User: The target is a BrnT family toxin from Alphaproteobacteria, possibly a single domain of it: MAEWDREKNRSNQAKHGVAFEDFERFNWEFAACFDIQCVDGEEREVWIGPIDDTLHVAVLTMRDDIERLISLRRATSREVELWRREF
The starting binder is a nanobody: QVQLVESGGGVVQAGGSLRLSCAASGSIRRINEMAWYRQAPGNVRRLVAAIRKINRSANYEDSVRGRFTISRDNAENTVSLQMNSLKPEDTAIYYCNVETRVLWTGRESDSWGQGTQVTVSS

Predicted starting complex, target first:
Amino acid sequence: MAEWDREKNRSNQAKHGVAFEDFERFNWEFAACFDIQCVDGEEREVWIGPIDDTLHVAVLTMRDDIERLISLRRATSREVELWRREF
Amino acid sequence: QVQLVESGGGVVQAGGSLRLSCAASGSIRRINEMAWYRQAPGNVRRLVAAIRKINRSANYEDSVRGRFTISRDNAENTVSLQMNSLKPEDTAIYYCNVETRVLWTGRESDSWGQGTQVTVSS
């Protein structure tokens, strides 16, 4: 179960048109890790996977053994193609 | 970082059975494949069985096919190896292995358990 900052959810909706609540339906069974980033000493994982029938990209970090969702958007065509090579 | 804890090894008579278990913790979501390897004295470490996250397919070394079954428990992030009809030739140290994968960079890493001894008496 991921948690999130209310302010981040609002900014994400404004930027990407996606609410963080949609992530509760993220299908981890068909998800893959795209990238691992380090931002200001904090490790972030970039994941691609379906929410309903549409692939999304989620950025997550771990704080105090709790996952936090930082960003959520729909995948681009290139990201979908890369995902398809794994699945 | 993935930490692995193996259990279930021991001494058994030929024809007997054992069940190995390996619990994974840490950064487990990046796990692409979980596997068991074994190493007999004086030999290289060899794959015994593997199970993939994607399509959940299992692969087996020919000498164990039909006798060993690899399985994965999603709720506990545990991989098990059911070993039936054991033979003295199965005597080895058995190691749990996980492979993680990052698509964009094309990178992989392996994590290994400490190993658990299986000894099959004739």
Where do they meet?

Reply: The nanobody covers the target's Ala32 to Ile36 strand, neighbouring strand residues Glu45, Trp47 and Glu67, the loop from Trp28 to Ala31, and the end of the chain from Leu82 to Phe87. Numbering is sequential along each chain, with no antibody scheme. All structures and binding effects here are computed, and none is measured.

User: Does changing the binder's arginine 56 to glycine hurt binding?

Reply: No, predicted binding is essentially unchanged. This CDR2 replacement gives up a salt bridge to the target's Glu29, which suggests that pairing contributes little. The parent sequence keeps Arg56.

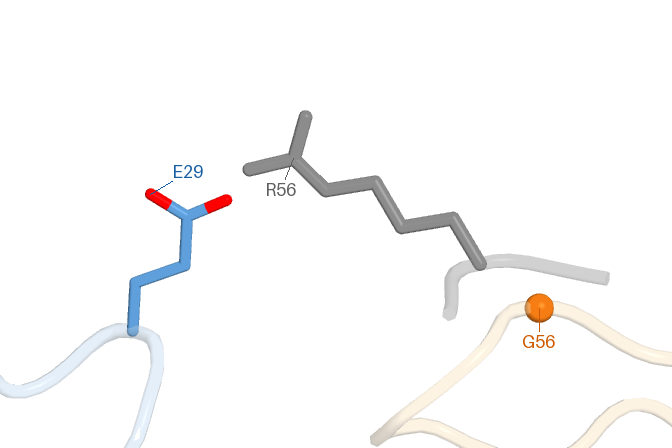
Arginine 56 to glycine near Glu29, with the old side chain gray, the new one orange and target residues blue. The close-ups each come from a single predicted structure, whose polar contacts are dashed; some don't hold up in repeat predictions, and the text doesn't count them.

User: Would the arginine 29 to lysine mutant bind less well than the parent sequence?

Reply: Yes, less well in the prediction. Arg29, in CDR1, lies against the target's Trp28 and Trp47 and forms a salt bridge with Glu67. With lysine, the binder has no reliable placement. Charge alone seems insufficient; arginine's flat guanidinium group may suit the aromatic rings better.

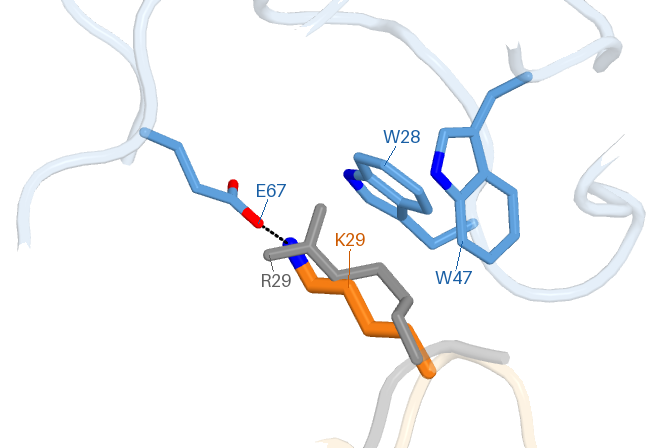
Arginine 29 to lysine, with the target's Trp28, Trp47 and Glu67.

User: True or false: arginine 29 to methionine would favor binding.

Reply: False; it is predicted to disfavor binding, and the pose is uncertain. Methionine could lie against the tryptophans but cannot pair with Glu67, so this spot probably wants both shape and charge.

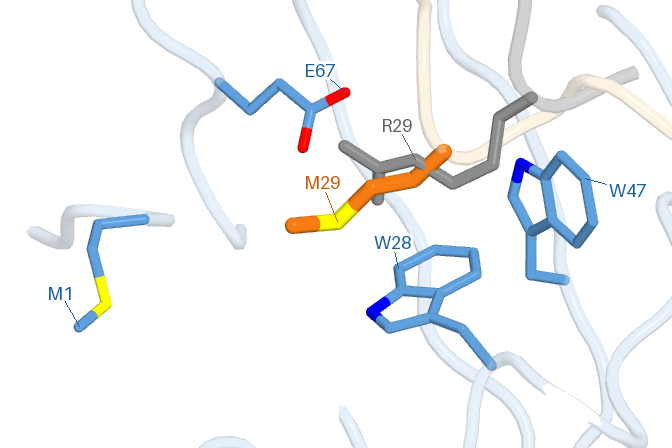
Arginine 29 to methionine, with the target's Met1, Trp28, Trp47 and Glu67.

User: Is binding better with arginine 30 to tyrosine, lysine 53 to tryptophan and isoleucine 54 to leucine?

Reply: No, it is modelled as worse. In the parent sequence, Arg30 rests on the target's Cys33, Ile36 and Trp47 and pairs with Glu45. In CDR2, Lys53 grazes Trp28, Glu29 and Ala31, while Ile54 meets Glu86 and Phe87. The mutant has no dependable pose, and the three effects cannot be separated here.

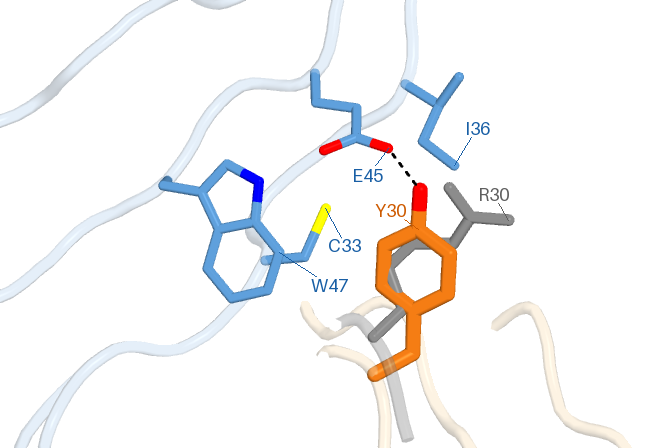
Arginine 30 to tyrosine, with the target's Cys33, Ile36, Glu45 and Trp47.

User: Rate arginine 101 to tyrosine with valine 102 to tryptophan: helps, hurts or neutral?

Reply: The pair is predicted to hurt, leaving the placement unresolved. In CDR3, Arg101 pairs with the target's Glu86, and Val102 sits against Asp35 and Ile36. Lost charge, excess bulk or both could be responsible.

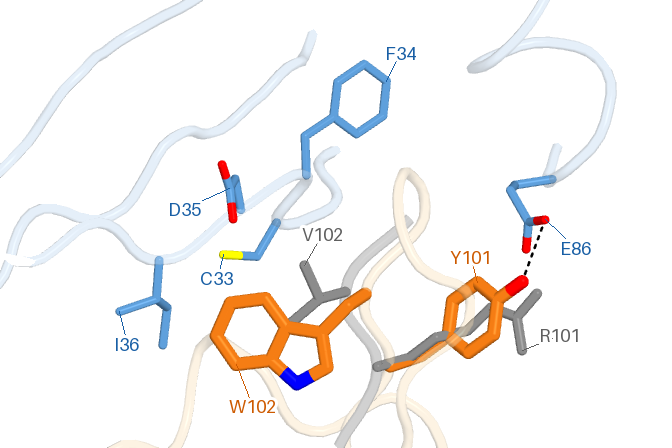
Valine 102 to tryptophan and arginine 101 to tyrosine, with the target's Cys33 to Ile36 and Glu86.

User: Would you expect arginine 29 to serine with valine 102 to isoleucine to destabilise the complex?

Reply: Yes, it is likely destabilised, with no clear computed pose. Serine is too short to reproduce Arg29's tryptophan contacts and cannot form its salt bridge. Earlier results make it the likelier cause, though it is not isolated.

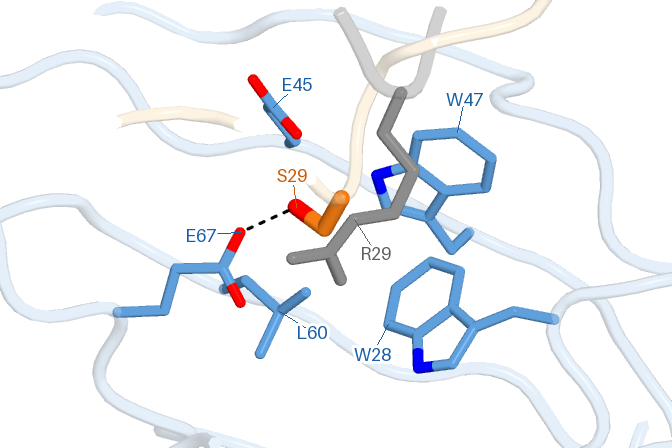
Arginine 29 to serine, with the target's Trp28, Glu45, Trp47, Leu60 and Glu67.

User: Does tryptophan 104 to leucine hurt binding?

Reply: No, it is predicted to help. This CDR3 position keeps its backbone hydrogen bond and side-chain contact with the target's Phe34, while trading Leu82 for Asp35. The smaller hydrophobic side chain may fit more easily along the strand. Leu104 joins the parent sequence.

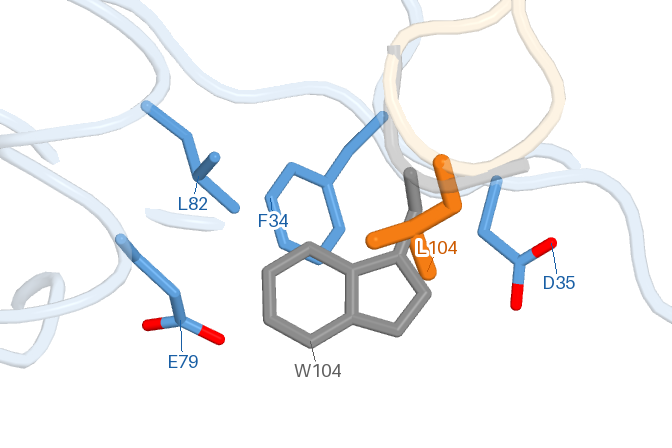
Tryptophan 104 to leucine, with the target's Phe34, Asp35, Glu79 and Leu82.

User: Would a mutant with arginine 52 to lysine, asparagine 55 to glycine and valine 102 to isoleucine bind less well?

Reply: No, it is expected to bind about as well. In CDR2, Arg52's salt bridge to the target's Glu86 gives way to Lys52 touching that residue and hydrogen bonding to its backbone. Position 55 shifts its faint contact from Glu86 to Phe30 and Phe87, and Ile54 gains Phe30. Ile102 keeps valine's partners. These trades may cancel, and none is kept.

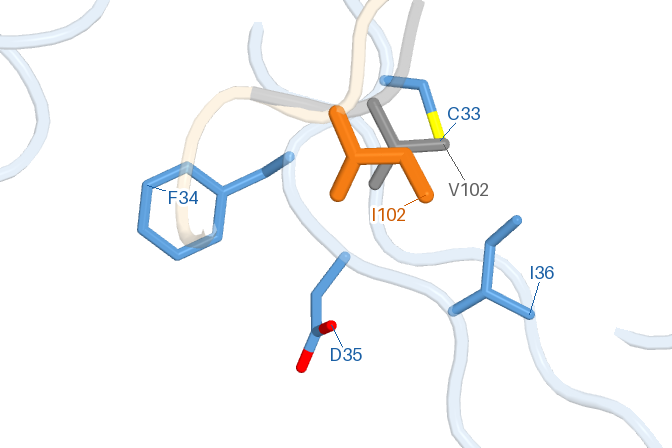
Valine 102 to isoleucine, with the target's Cys33 to Ile36.

User: True or false: arginine 52 to lysine alone would favor binding.

Reply: False; predicted binding is about the same. The Glu86 salt bridge disappears and lysine finds no lasting partner, so that bridge also looks dispensable.

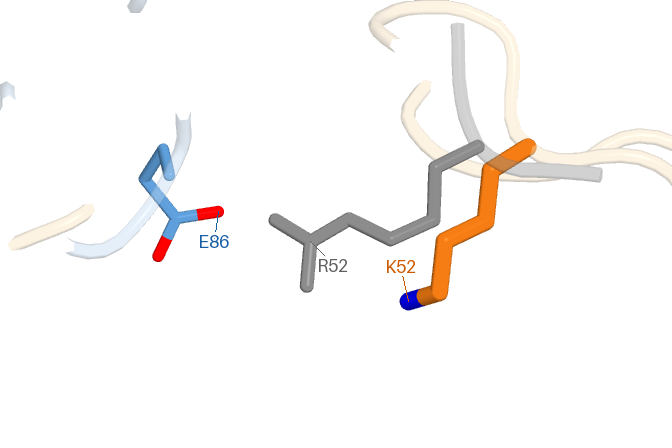
Arginine 52 to lysine, with the target's Glu86.

User: Does the binder bind better with valine 102 to aspartate?

Reply: No, it is predicted to be far worse, with no trustworthy pose. A carboxylate replaces the hydrophobic contact with the target's Ile36 and comes beside Asp35, probably causing repulsion and a cost for shedding water.

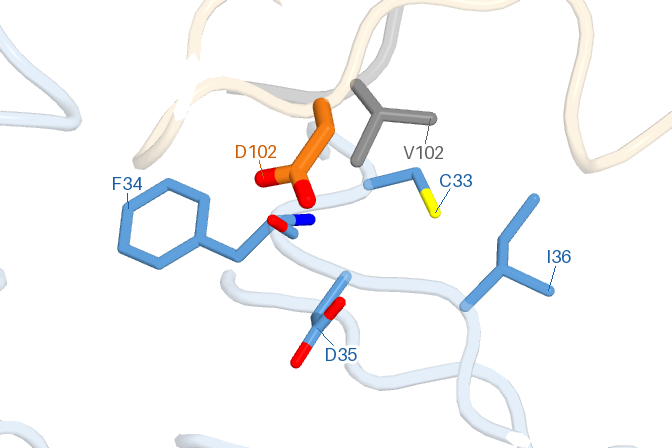
Valine 102 to aspartate, with the target's Cys33 to Ile36.

User: How do you rate asparagine 55 to isoleucine with arginine 101 to lysine?

Reply: They hurt predicted binding. Yet Lys101 preserves both the contact and the salt bridge with the target's Glu86, and Ile55 loses only a glancing touch there. The contacts do not explain the decline.

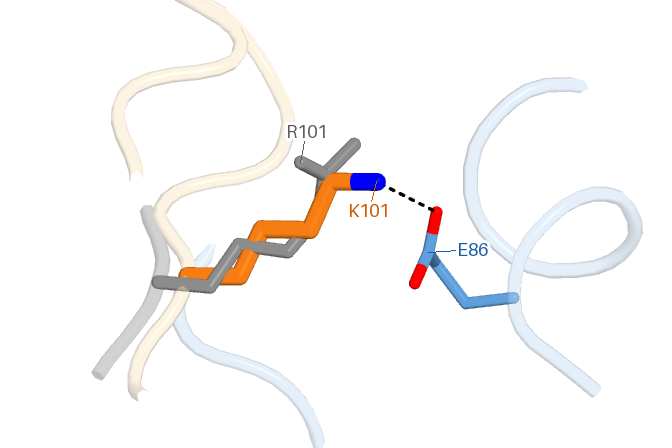
Arginine 101 to lysine, with the target's Glu86.

User: Would isoleucine 54 to asparagine, asparagine 55 to alanine and arginine 101 to glutamine destabilise the complex?

Reply: No, modelled stability stays about the same. Asn54 only brushes the target's Glu29, Phe30 and Phe87, where isoleucine rests on Glu86 and Phe87, and Ala55 makes no stable contact. Gln101 still touches Glu86, with a hydrogen bond replacing the salt bridge, so charge at 101 seems optional in this combination. The parent sequence stands.

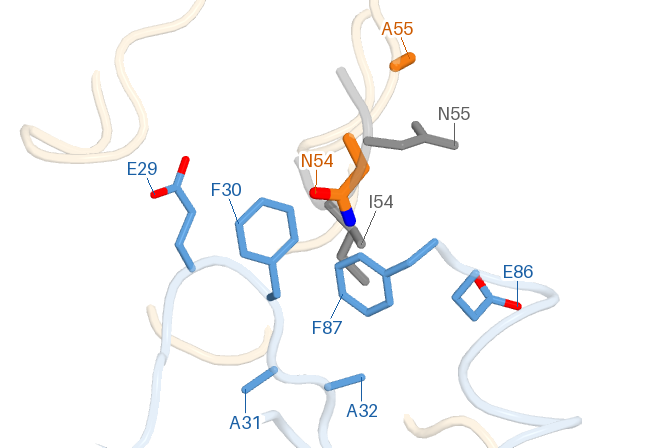
Isoleucine 54 to asparagine and asparagine 55 to alanine, with the target's Glu29 to Ala32, Glu86 and Phe87.

User: Does serine 109 to aspartate hurt binding?

Reply: No, computed binding is essentially unchanged. Neither side chain at this CDR3 position holds a contact with the target, and serine stays.

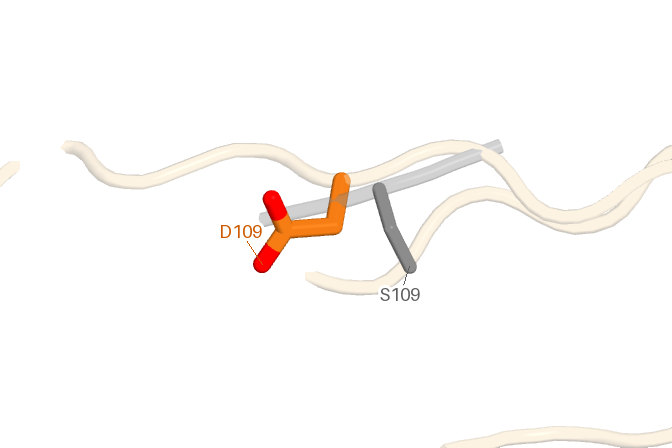
Serine 109 to aspartate, with no target residue close enough to draw.

User: Would arginine 29 to leucine with leucine 104 to aspartate weaken binding?

Reply: Yes, greatly in the prediction, and no pose is reliable. Leu29 cannot pair with the target's Glu67, while Asp104 would put a negative charge by Phe34 and Asp35. Either could contribute.

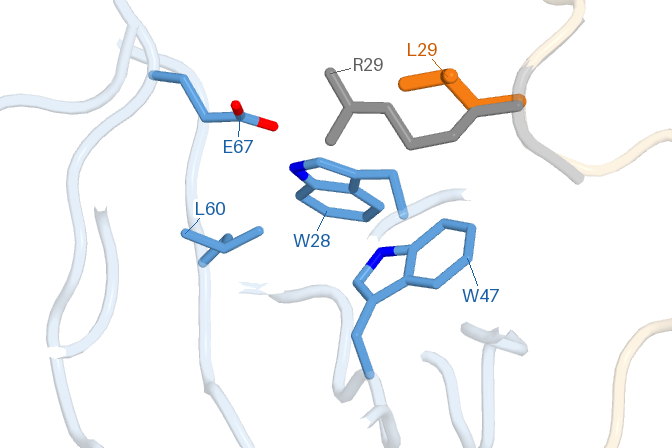
Arginine 29 to leucine laid onto the earlier design's pose, with the target's Trp28, Trp47, Leu60 and Glu67.

User: True or false: arginine 30 to tyrosine alone would favor binding.

Reply: False; it is predicted to disfavor binding strongly, leaving the placement in doubt. Arginine offers a flexible stem to the target's Cys33, Ile36 and Trp47 and a positive tip to Glu45. A rigid, neutral ring probably cannot do both.

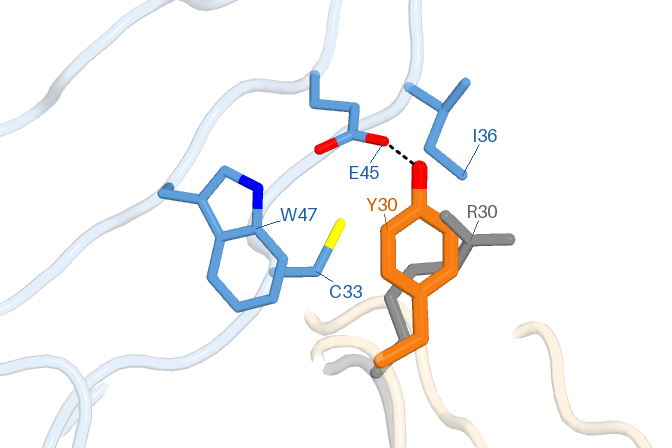
Arginine 30 to tyrosine, with the target's Cys33, Ile36, Glu45 and Trp47.

User: Is binding better with glutamate 99 to arginine, valine 102 to isoleucine and serine 109 to aspartate?

Reply: Yes, it is predicted to be better, and all three enter the parent sequence. Ile102 meets the target's Asp35 and Ile36 just as valine does, and CDR3 positions 99 and 109 have no persistent target contact before or after. The contacts leave the gain unexplained, and no single replacement can take the credit.

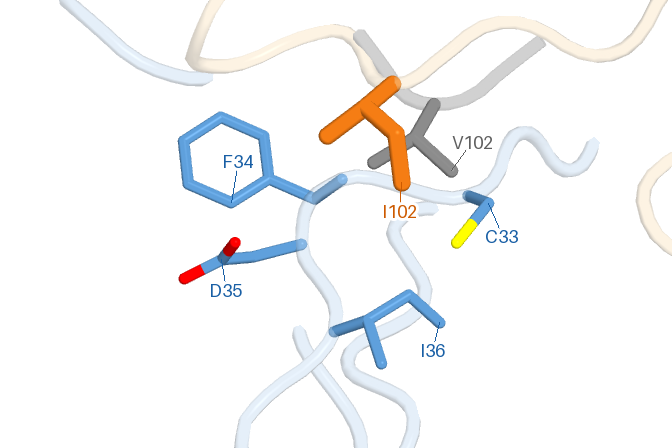
Valine 102 to isoleucine, with the target's Cys33 to Ile36.

User: Rate arginine 52 to lysine with asparagine 55 to glycine: helps, hurts or neutral?

Reply: The pair helps predicted binding and is kept. Neither old residue holds a target contact in the current parent sequence. Lys52 now lies against Phe87 and hydrogen bonds to its backbone, while Gly55 skims Phe30 and Phe87. Elsewhere, the binder's Asn32 gains a hydrogen bond to Glu86, Ile54 reaches Phe30 and Leu103 reaches Trp83, although Arg101 keeps only its salt bridge to Glu86. Glycine may let CDR2 settle closer. Both replacements appear in an earlier neutral mutant, so their benefit seems to depend on the surrounding sequence.

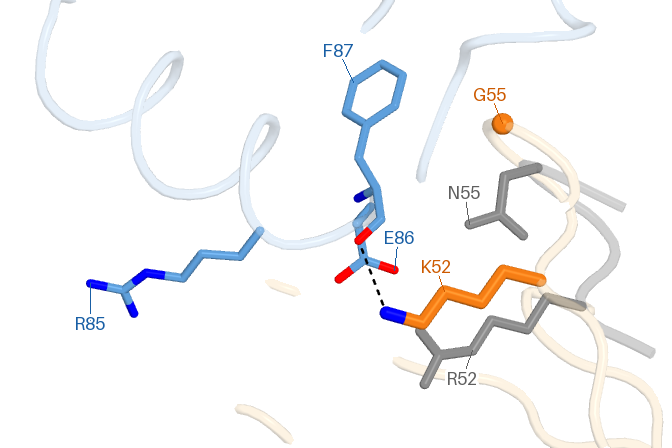
Arginine 52 to lysine and asparagine 55 to glycine, with the target's Arg85, Glu86 and Phe87.

User: Which design is best overall?

Reply: This last mutant, with Lys52, Gly55, Arg99, Ile102, Leu104 and Asp109. It has a confidently modelled interface and far better predicted binding than the starting design: QVQLVESGGGVVQAGGSLRLSCAASGSIRRINEMAWYRQAPGNVRRLVAAIKKIGRSANYEDSVRGRFTISRDNAENTVSLQMNSLKPEDTAIYYCNVRTRILLTGREDDSWGQGTQVTVSS

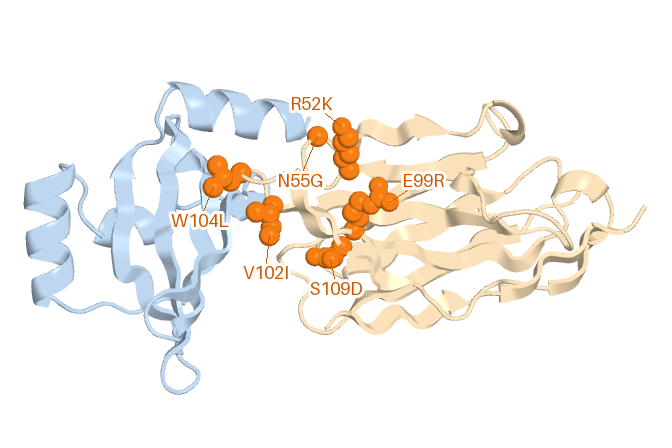
The final complex, with the target pale blue, the binder pale orange and side chains that differ from the start as orange spheres.

User: What does this target want from a binder?

Reply: The predictions favor arginines at binder positions 29 and 30, spanning the target's Trp28, Cys33, Ile36 and Trp47 beside the acidic Glu45 and Glu67. They also favor aliphatic side chains along the Ala32 to Ile36 strand: valine or isoleucine at 102 and leucines at 103 and 104, the leucines making backbone hydrogen bonds to it. Position 103 is never varied, so its role rests on contacts alone.

Near the target's Glu86 and Phe87, the favored design has Arg101 and the Lys52 and Gly55 pair, though salt bridges from 52, 56 and 101 appear less important. The predictions argue against replacing either CDR1 arginine, even Arg29 with lysine, against tryptophan's bulk at 104, and against an acidic side chain facing Asp35, most clearly at 102.